# Changing a nanobody against a DUF2625 domain-containing protein

Target, a DUF2625 domain-containing protein from Enterobacterales: MREMNQLVNTEDSAWPIIQNWLKDATNHTELLPVNKDLAETALYQLQVTTKSPMGALVYGSGGLLIDNGWLRIAGSGHPRLPRDPVSWTQRPEFAGVRALPIADDVAGGIFALNGGDLGEDTGCVG

Starting nanobody, numbered sequentially along the chain: QVQLQESGGGLVQPGGSLRLSCIASGRTSSIFSVGWFRQVPGKERTFVSGILWLGGATYYVNSVKGRFTISRDRAKNTVYLQMNSLKPEDTAVYYCAALLWLDDGPYWGQGTQVTVSS

Predicted complex (target, then binder):
Amino acid sequence: MREMNQLVNTEDSAWPIIQNWLKDATNHTELLPVNKDLAETALYQLQVTTKSPMGALVYGSGGLLIDNGWLRIAGSGHPRLPRDPVSWTQRPEFAGVRALPIADDVAGGIFALNGGDLGEDTGCVG
Amino acid sequence: QVQLQESGGGLVQPGGSLRLSCIASGRTSSIFSVGWFRQVPGKERTFVSGILWLGGATYYVNSVKGRFTISRDRAKNTVYLQMNSLKPEDTAVYYCAALLWLDDGPYWGQGTQVTVSS
């Protein structure tokens, strides 16, 4: 298990890049406010650095809503999106499935990384 | 690990059009975003346009808005950059880059030359 100082990278973080892209995106986007304690817990459990997009989103936000919430990407948790990828994968509907859920949509689709790769709802409740 | 291969560059007159392609292979199911960057000799690579793989949100720098269009074909793991109304200032080597959800830093293609000249 890497410590937080090995996971958080302020010099090469993907977070400023993501924020800049979302500011002028052609789609409506909304970053949910981050809770510092949830962010630290979620990043530590996820064990990726903030140089990665997932690490940056989890550490920097409570989640990302795209197209007015039609697509919802997990952050570290917020009352409007109360999940992070690690706690989400531990829910009963993912029992026996080796996948890291990262997003869902209003049609009931769940998007997950299967063995580190993104797969559409191949082993998850849709 | 993902591999990217650009194509579609060439020589074109001002006002002309080109379509660049970026074909991804390898761990393509993990792509977070793909972007186009360009580089003039002696200068740093600069961002041109990008697309988020999930949801398809697109980005453009101001100098190309209205002239360039980024799109993707998820079935072919290919990203396109349609470049219209080309100007001499658009002359550069164009690179595609992919960010993967859990990986540090981008993966880069080899580049394709675009030259806009009379």

All structures and binding outcomes here come from computation rather than experiment.

## Step 1: A57->S and L99->Y

Provided A57->S and L99->Y are present, the binder's hold on the target is predicted to tighten. In CDR2, A57 only packs against target N27, whereas serine's hydroxyl hydrogen-bonds to it. In CDR3, L99 rests on target P53, while the larger tyrosine reaches target I17 and W21 instead. Either the polar match or the aromatic packing could account for the gain. Both changes carry forward into the best design so far.

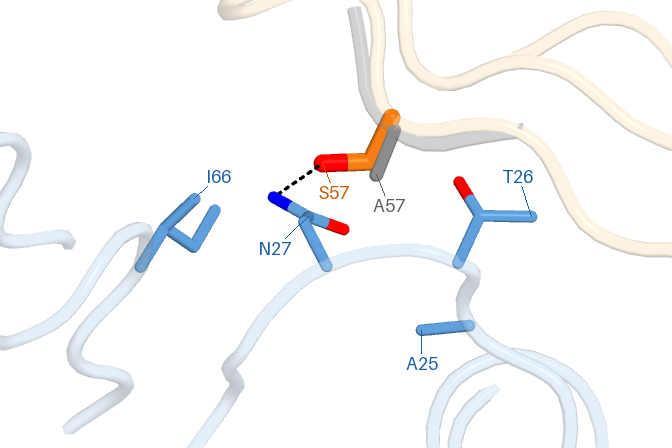
A57->S beside target T26, N27 and I66, with the old side chain gray, the new one orange and target residues blue. Only one of the repeated predictions is pictured each time, with dashes for its possible hydrogen bonds; a bond that most other predictions lack is treated as absent in the text.

## Step 2: F32->L, S33->G and L102->R

Predicted binding by this variant trails that of the best design so far. In CDR1, F32 spans target I18, P53 and L57, but leucine keeps only P53. G33 hardly reaches target W21, which serine packs against.

In CDR3, L102 sits among target V48, M54, L100 and L113. Arginine hydrogen-bonds to the backbone of target L46 but gives up L100, and its charge is probably a poor match for such greasy surroundings. The changes are dropped.

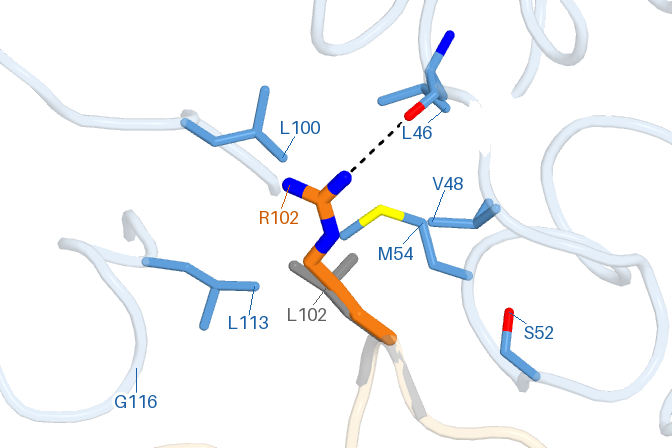
L102->R with target L46, V48, M54, L100 and L113.

## Step 3: S30->I, W101->L and L102->F

With these three changes, modelled binding appears diminished, so none is kept. Two of them add contacts: I30 in CDR1 finds target I102 and L113 where serine has no stable partner, and F102 extends leucine's reach to target L46 and I102.

In CDR3, L101 preserves tryptophan's backbone hydrogen bond with target M54 but loses target I73 and L113. Removing the broad indole ring may cost more than the other changes recover.

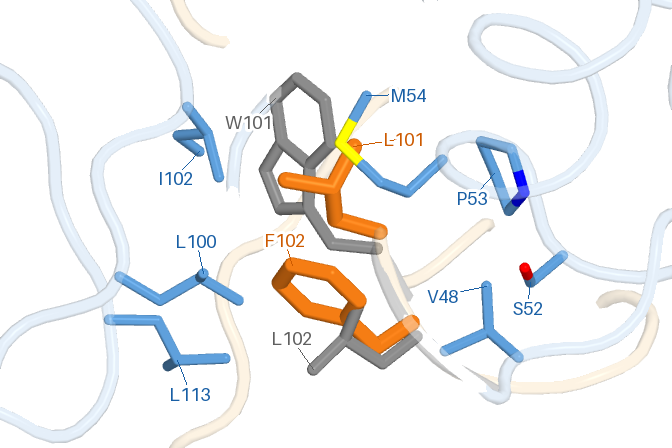
L102->F and W101->L among target V48, M54, L100, I102 and L113.

## Step 4: Y59->I, W101->H and D104->Y

This variant is predicted to lower affinity sharply and is set aside. It has no reliable modelled placement, so only the old contacts can guide us. Y59 in CDR2 lies along target W21, L22, D24 and A25. W101 covers a hydrophobic patch, and D104 in CDR3 hydrogen-bonds to target T49 beside K51. Histidine is smaller and more polar than tryptophan, and tyrosine lacks aspartate's charge, but with three contact sites altered at once, no single change can be blamed.

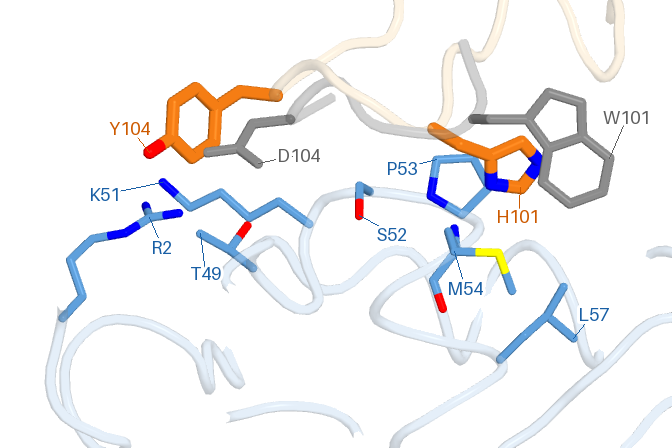
W101->H and D104->Y laid onto the earlier design's pose, near target T49, K51, P53, M54 and L57.

## Step 5: Y59->R and P106->Y

With Y59->R and P106->Y in place, the binder's grip is expected to loosen. R59 keeps target W21 and D24, adds N20 and loses L22 and A25. In CDR3, Y106 just grazes target I17, where proline has no lasting contact.

The binder also shifts. Its Y99 and W101 gain target P53, and Y99 hydrogen-bonds to the target K51 backbone. Meanwhile, F32 loses target I18 and L57, and binder F47 leaves target W21. The trade seems unfavorable here, and the pair is not kept.

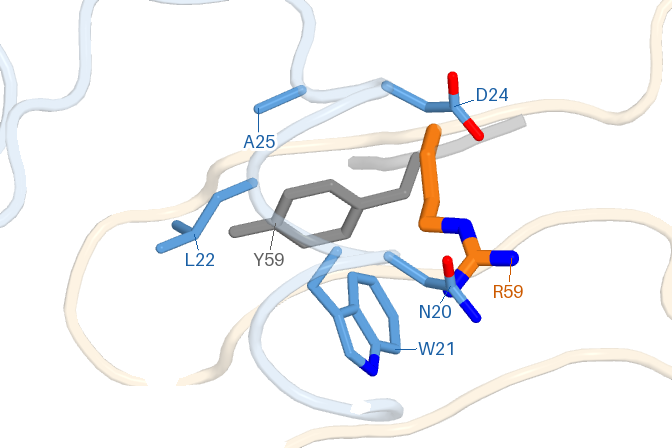
Y59->R alongside target N20, W21, L22, D24 and A25.

## Step 6: S29->N, F32->I and G105->D

Computed binding falls behind that of the best design so far, which stays in place. Position 29 in CDR1 is marginal with either side chain. I32 keeps target P53 and gains W21, but loses I18 and L57. In CDR3, D105 forms a salt bridge with target K51, replacing glycine's backbone hydrogen bond to that residue. Binder F47, Y59 and L102 each lose some packing too, which an exposed charge pair may be unable to repay.

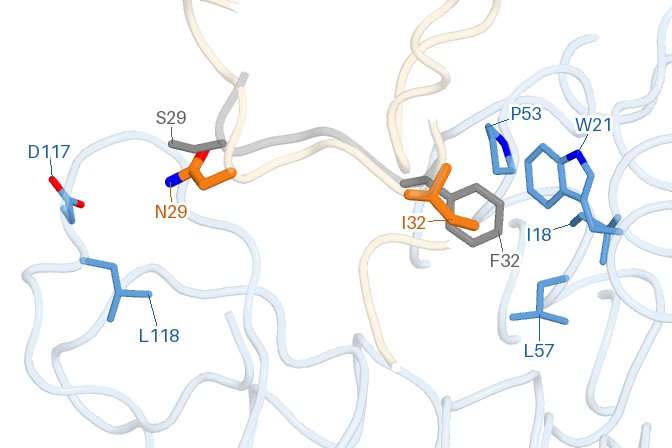
F32->I and S29->N with target I18, W21, P53, L57 and L118.

## Step 7: L54->E, Y99->W and D104->T

In the presence of these changes, predicted binding appears greatly diminished. In CDR2, L54 packs against target L71 and F111. Glutamate keeps only L71 and puts a charge on a nonpolar surface. W99 adds target P53 to tyrosine's contacts, while T104 abandons target T49 and hydrogen-bonds to E120 instead. Binder L102 also slips off target V48 and L100. The new contacts apparently cannot replace the lost hydrophobic fit, and nothing carries forward.

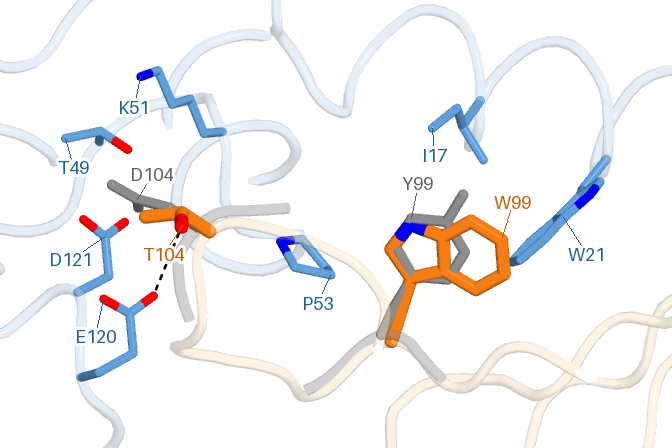
D104->T and Y99->W with target I17, W21, T49, K51, P53 and E120.

## Step 8: G55->N and P106->Y

The pair is modelled as strongly affinity-lowering and is discarded. In CDR2, G55 skims target L71, and asparagine only skims W21, N27 and I66. Y106 again brushes target I17. These faint contacts do little to explain such a large drop.

Elsewhere, binder S33 and F47 lose target W21, and F32 loses target L57. Binder L54 gains target I73, while Y99 reaches target A14 and again bonds to the K51 backbone. The cost may lie in this wider rearrangement.

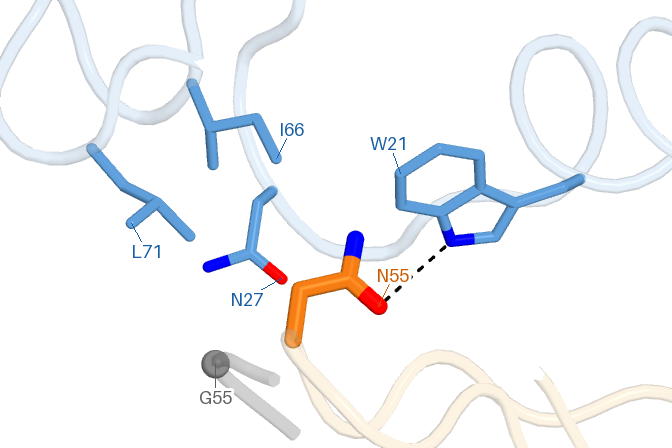
G55->N near target W21, N27, I66 and L71.

## Step 9: L102->N and D104->E

Given these two changes, the predicted hold on the target weakens, so neither stays. N102 retains target M54 and L113 but loses V48 and L100, suggesting that a polar amide serves this patch less well than leucine. E104 reproduces aspartate's contacts with target T49 and K51, although neighboring binder G105 loses its backbone bond to K51. A new salt bridge from binder R27 to target D117 does not rescue the variant.

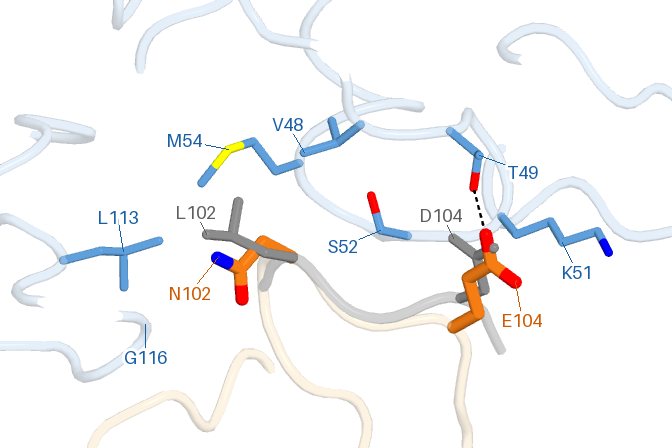
L102->N and D104->E with target V48, T49, K51, M54 and L113.

## Step 10: S29->G and Y59->T

Predicted binding resembles that of the best design so far, which is retained. Position 29 remains at the fringe of the interface. T59 keeps only target W21 from tyrosine's four partners, and binder F32 loses target L57. Since so much packing goes at little apparent cost, the ring at binder position 59 seems dispensable.

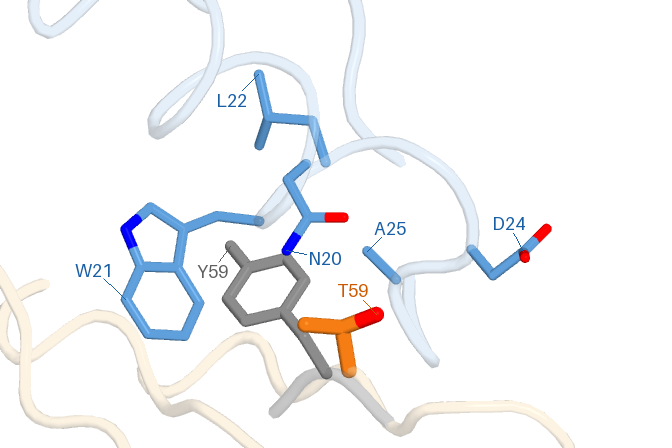
Y59->T beside target W21, L22, D24 and A25.

## Step 11: S29->G, S57->V and L102->I

With this trio, modelled binding appears essentially unaffected, and the changes are not adopted. G29 has no persistent contact. V57 trades serine's hydrogen bond to target N27 for packing on N27 and I66, so that bond looks replaceable. I102 keeps target V48 and M54 while exchanging L100 and L113 for L118. Isoleucine matches leucine's size and nonpolar character, which may be why it is tolerated.

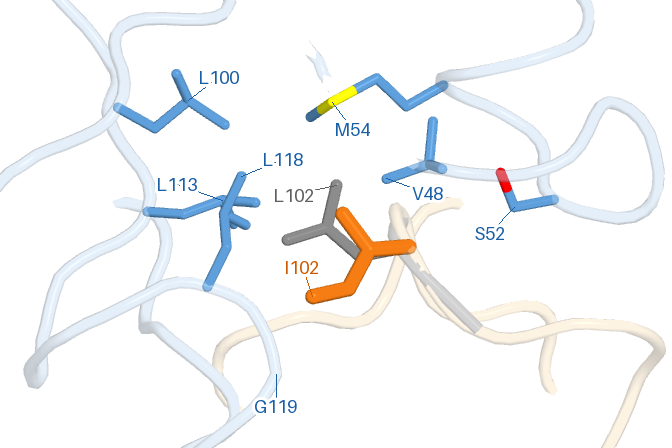
L102->I among target V48, M54, L100, L113 and L118.

## Step 12: Y59->R, Y99->L and P106->Y

This variant is predicted to be affinity-enhancing and becomes the best design so far. R59 packs on target N20, W21 and D24, and now forms a salt bridge with D24. The restored L99 touches target I17 and P53 rather than I17 and W21, and Y106 settles onto I17. As the binder shifts, F32 trades target I18 and L57 for W21, W101 gains target P53, and F47 leaves target W21.

The only sequence difference from step 5 is at binder position 99, so leucine is preferred to tyrosine in this setting. Its smaller side chain plausibly leaves room for R59 and Y106 to seat properly.

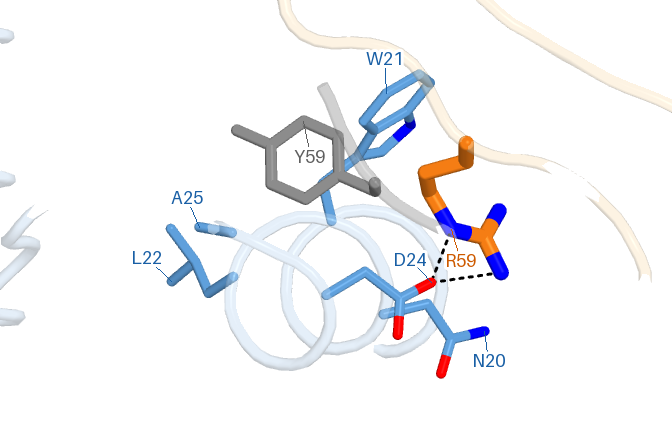
Y59->R with target N20, W21, L22, D24 and A25.

## Step 13: F32->Y, S33->D and L102->Y

Once these changes are made, the hold is expected to loosen greatly, and they are dropped. Y32 keeps phenylalanine's contacts with target W21 and P53. D33 gains packing and a hydrogen bond with W21, which serine hardly meets.

Y102, however, only grazes target S52, M54 and L113, giving up leucine's close packing. Binder D104 also loses its bond to target T49, and Y106 leaves target I17. A bulky ring with a polar tip may be unseating CDR3.

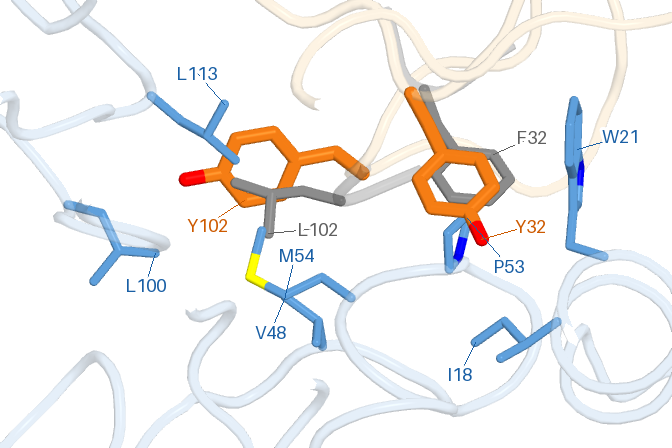
L102->Y and F32->Y with target W21, V48, P53, M54, L100 and L113.

## Step 14: S57->G, L99->H and L102->F

Computed binding trails that of the best design so far, so these changes also go. Position 57 now makes only faint contact as either serine or glycine. H99 keeps target P53 but loses I17. F102 retains all of leucine's partners and adds target L46, L118 and T122, yet the D104 bond to target T49 and Y106 packing on target I17 again disappear. Extra bulk at 102, or polarity at 99, may disturb the rest of the loop.

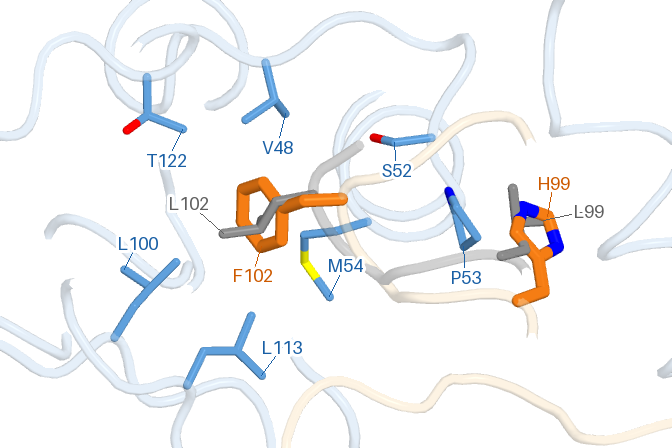
L102->F and L99->H with target V48, P53, M54, L100, L113 and T122.

## Step 15: W53->Q, L54->I and G55->N

With these CDR2 changes, predicted binding appears enhanced, and all three are kept. Neither tryptophan nor glutamine at binder position 53 makes a stable target contact. I54 holds target L71 and F111 and adds I73, while N55 lightly brushes target N27, I66 and L71, where glycine has no firm partner.

Isoleucine's fuller coverage of the hydrophobic strands is a plausible reason, though it is not tested alone. N55 also appears in the much weaker predicted binder of step 8, so its effect may depend on its neighbors.

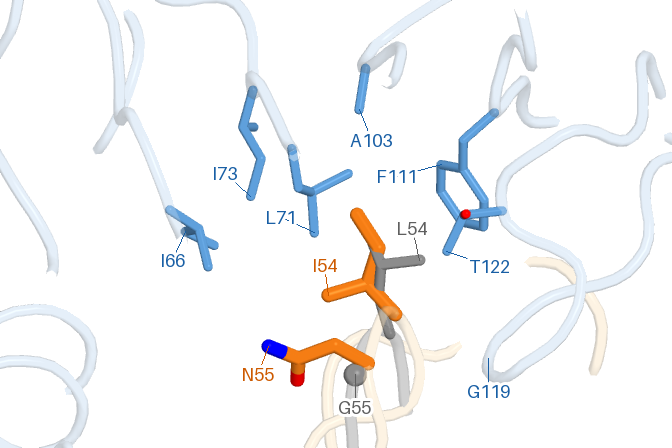
L54->I and G55->N near target I66, L71, I73 and F111.

## What this target wants from a binder

The step 15 design is the best overall, with far stronger predicted binding than the start and a confidently modelled interface. It carries W53->Q, L54->I, G55->N, A57->S, Y59->R and P106->Y.

Final sequence: QVQLQESGGGLVQPGGSLRLSCIASGRTSSIFSVGWFRQVPGKERTFVSGILQINGSTRYVNSVKGRFTISRDRAKNTVYLQMNSLKPEDTAVYYCAALLWLDDGYYWGQGTQVTVSS

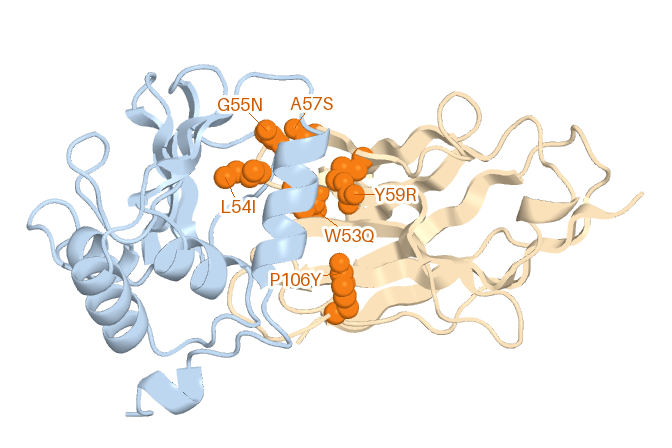
The whole final complex, with the target pale blue, the binder pale orange and side chains that differ from the start as orange spheres.

The predictions favor a hydrophobic core built on CDR3. Binder W101 supplies a broad ring against target P53, M54, I73, I102 and L113, plus a backbone hydrogen bond to M54. Binder position 102 suits leucine, or possibly isoleucine, against target V48 and M54. In CDR2, position 54 suits a branched nonpolar side chain over target L71, I73 and F111.

On the target's I17–D24 helix, the models favor binder F32 and L52 against W21, a compact L99 alongside Y106 against I17, and R59 pairing with D24. Binder D104 adds a short acidic side chain that bonds to target T49 beside K51. Binder positions 29 and 57 look more forgiving.

The predictions disfavor shrinking W101, placing a charge at 54, putting polar, charged or aromatic residues at 102, replacing F32 or D104, and combining Y99 with Y106. Because these changes come in groups, treat each warning as an inference. Extra contacts at one position are no guarantee of better predicted binding when the surrounding residues lose theirs.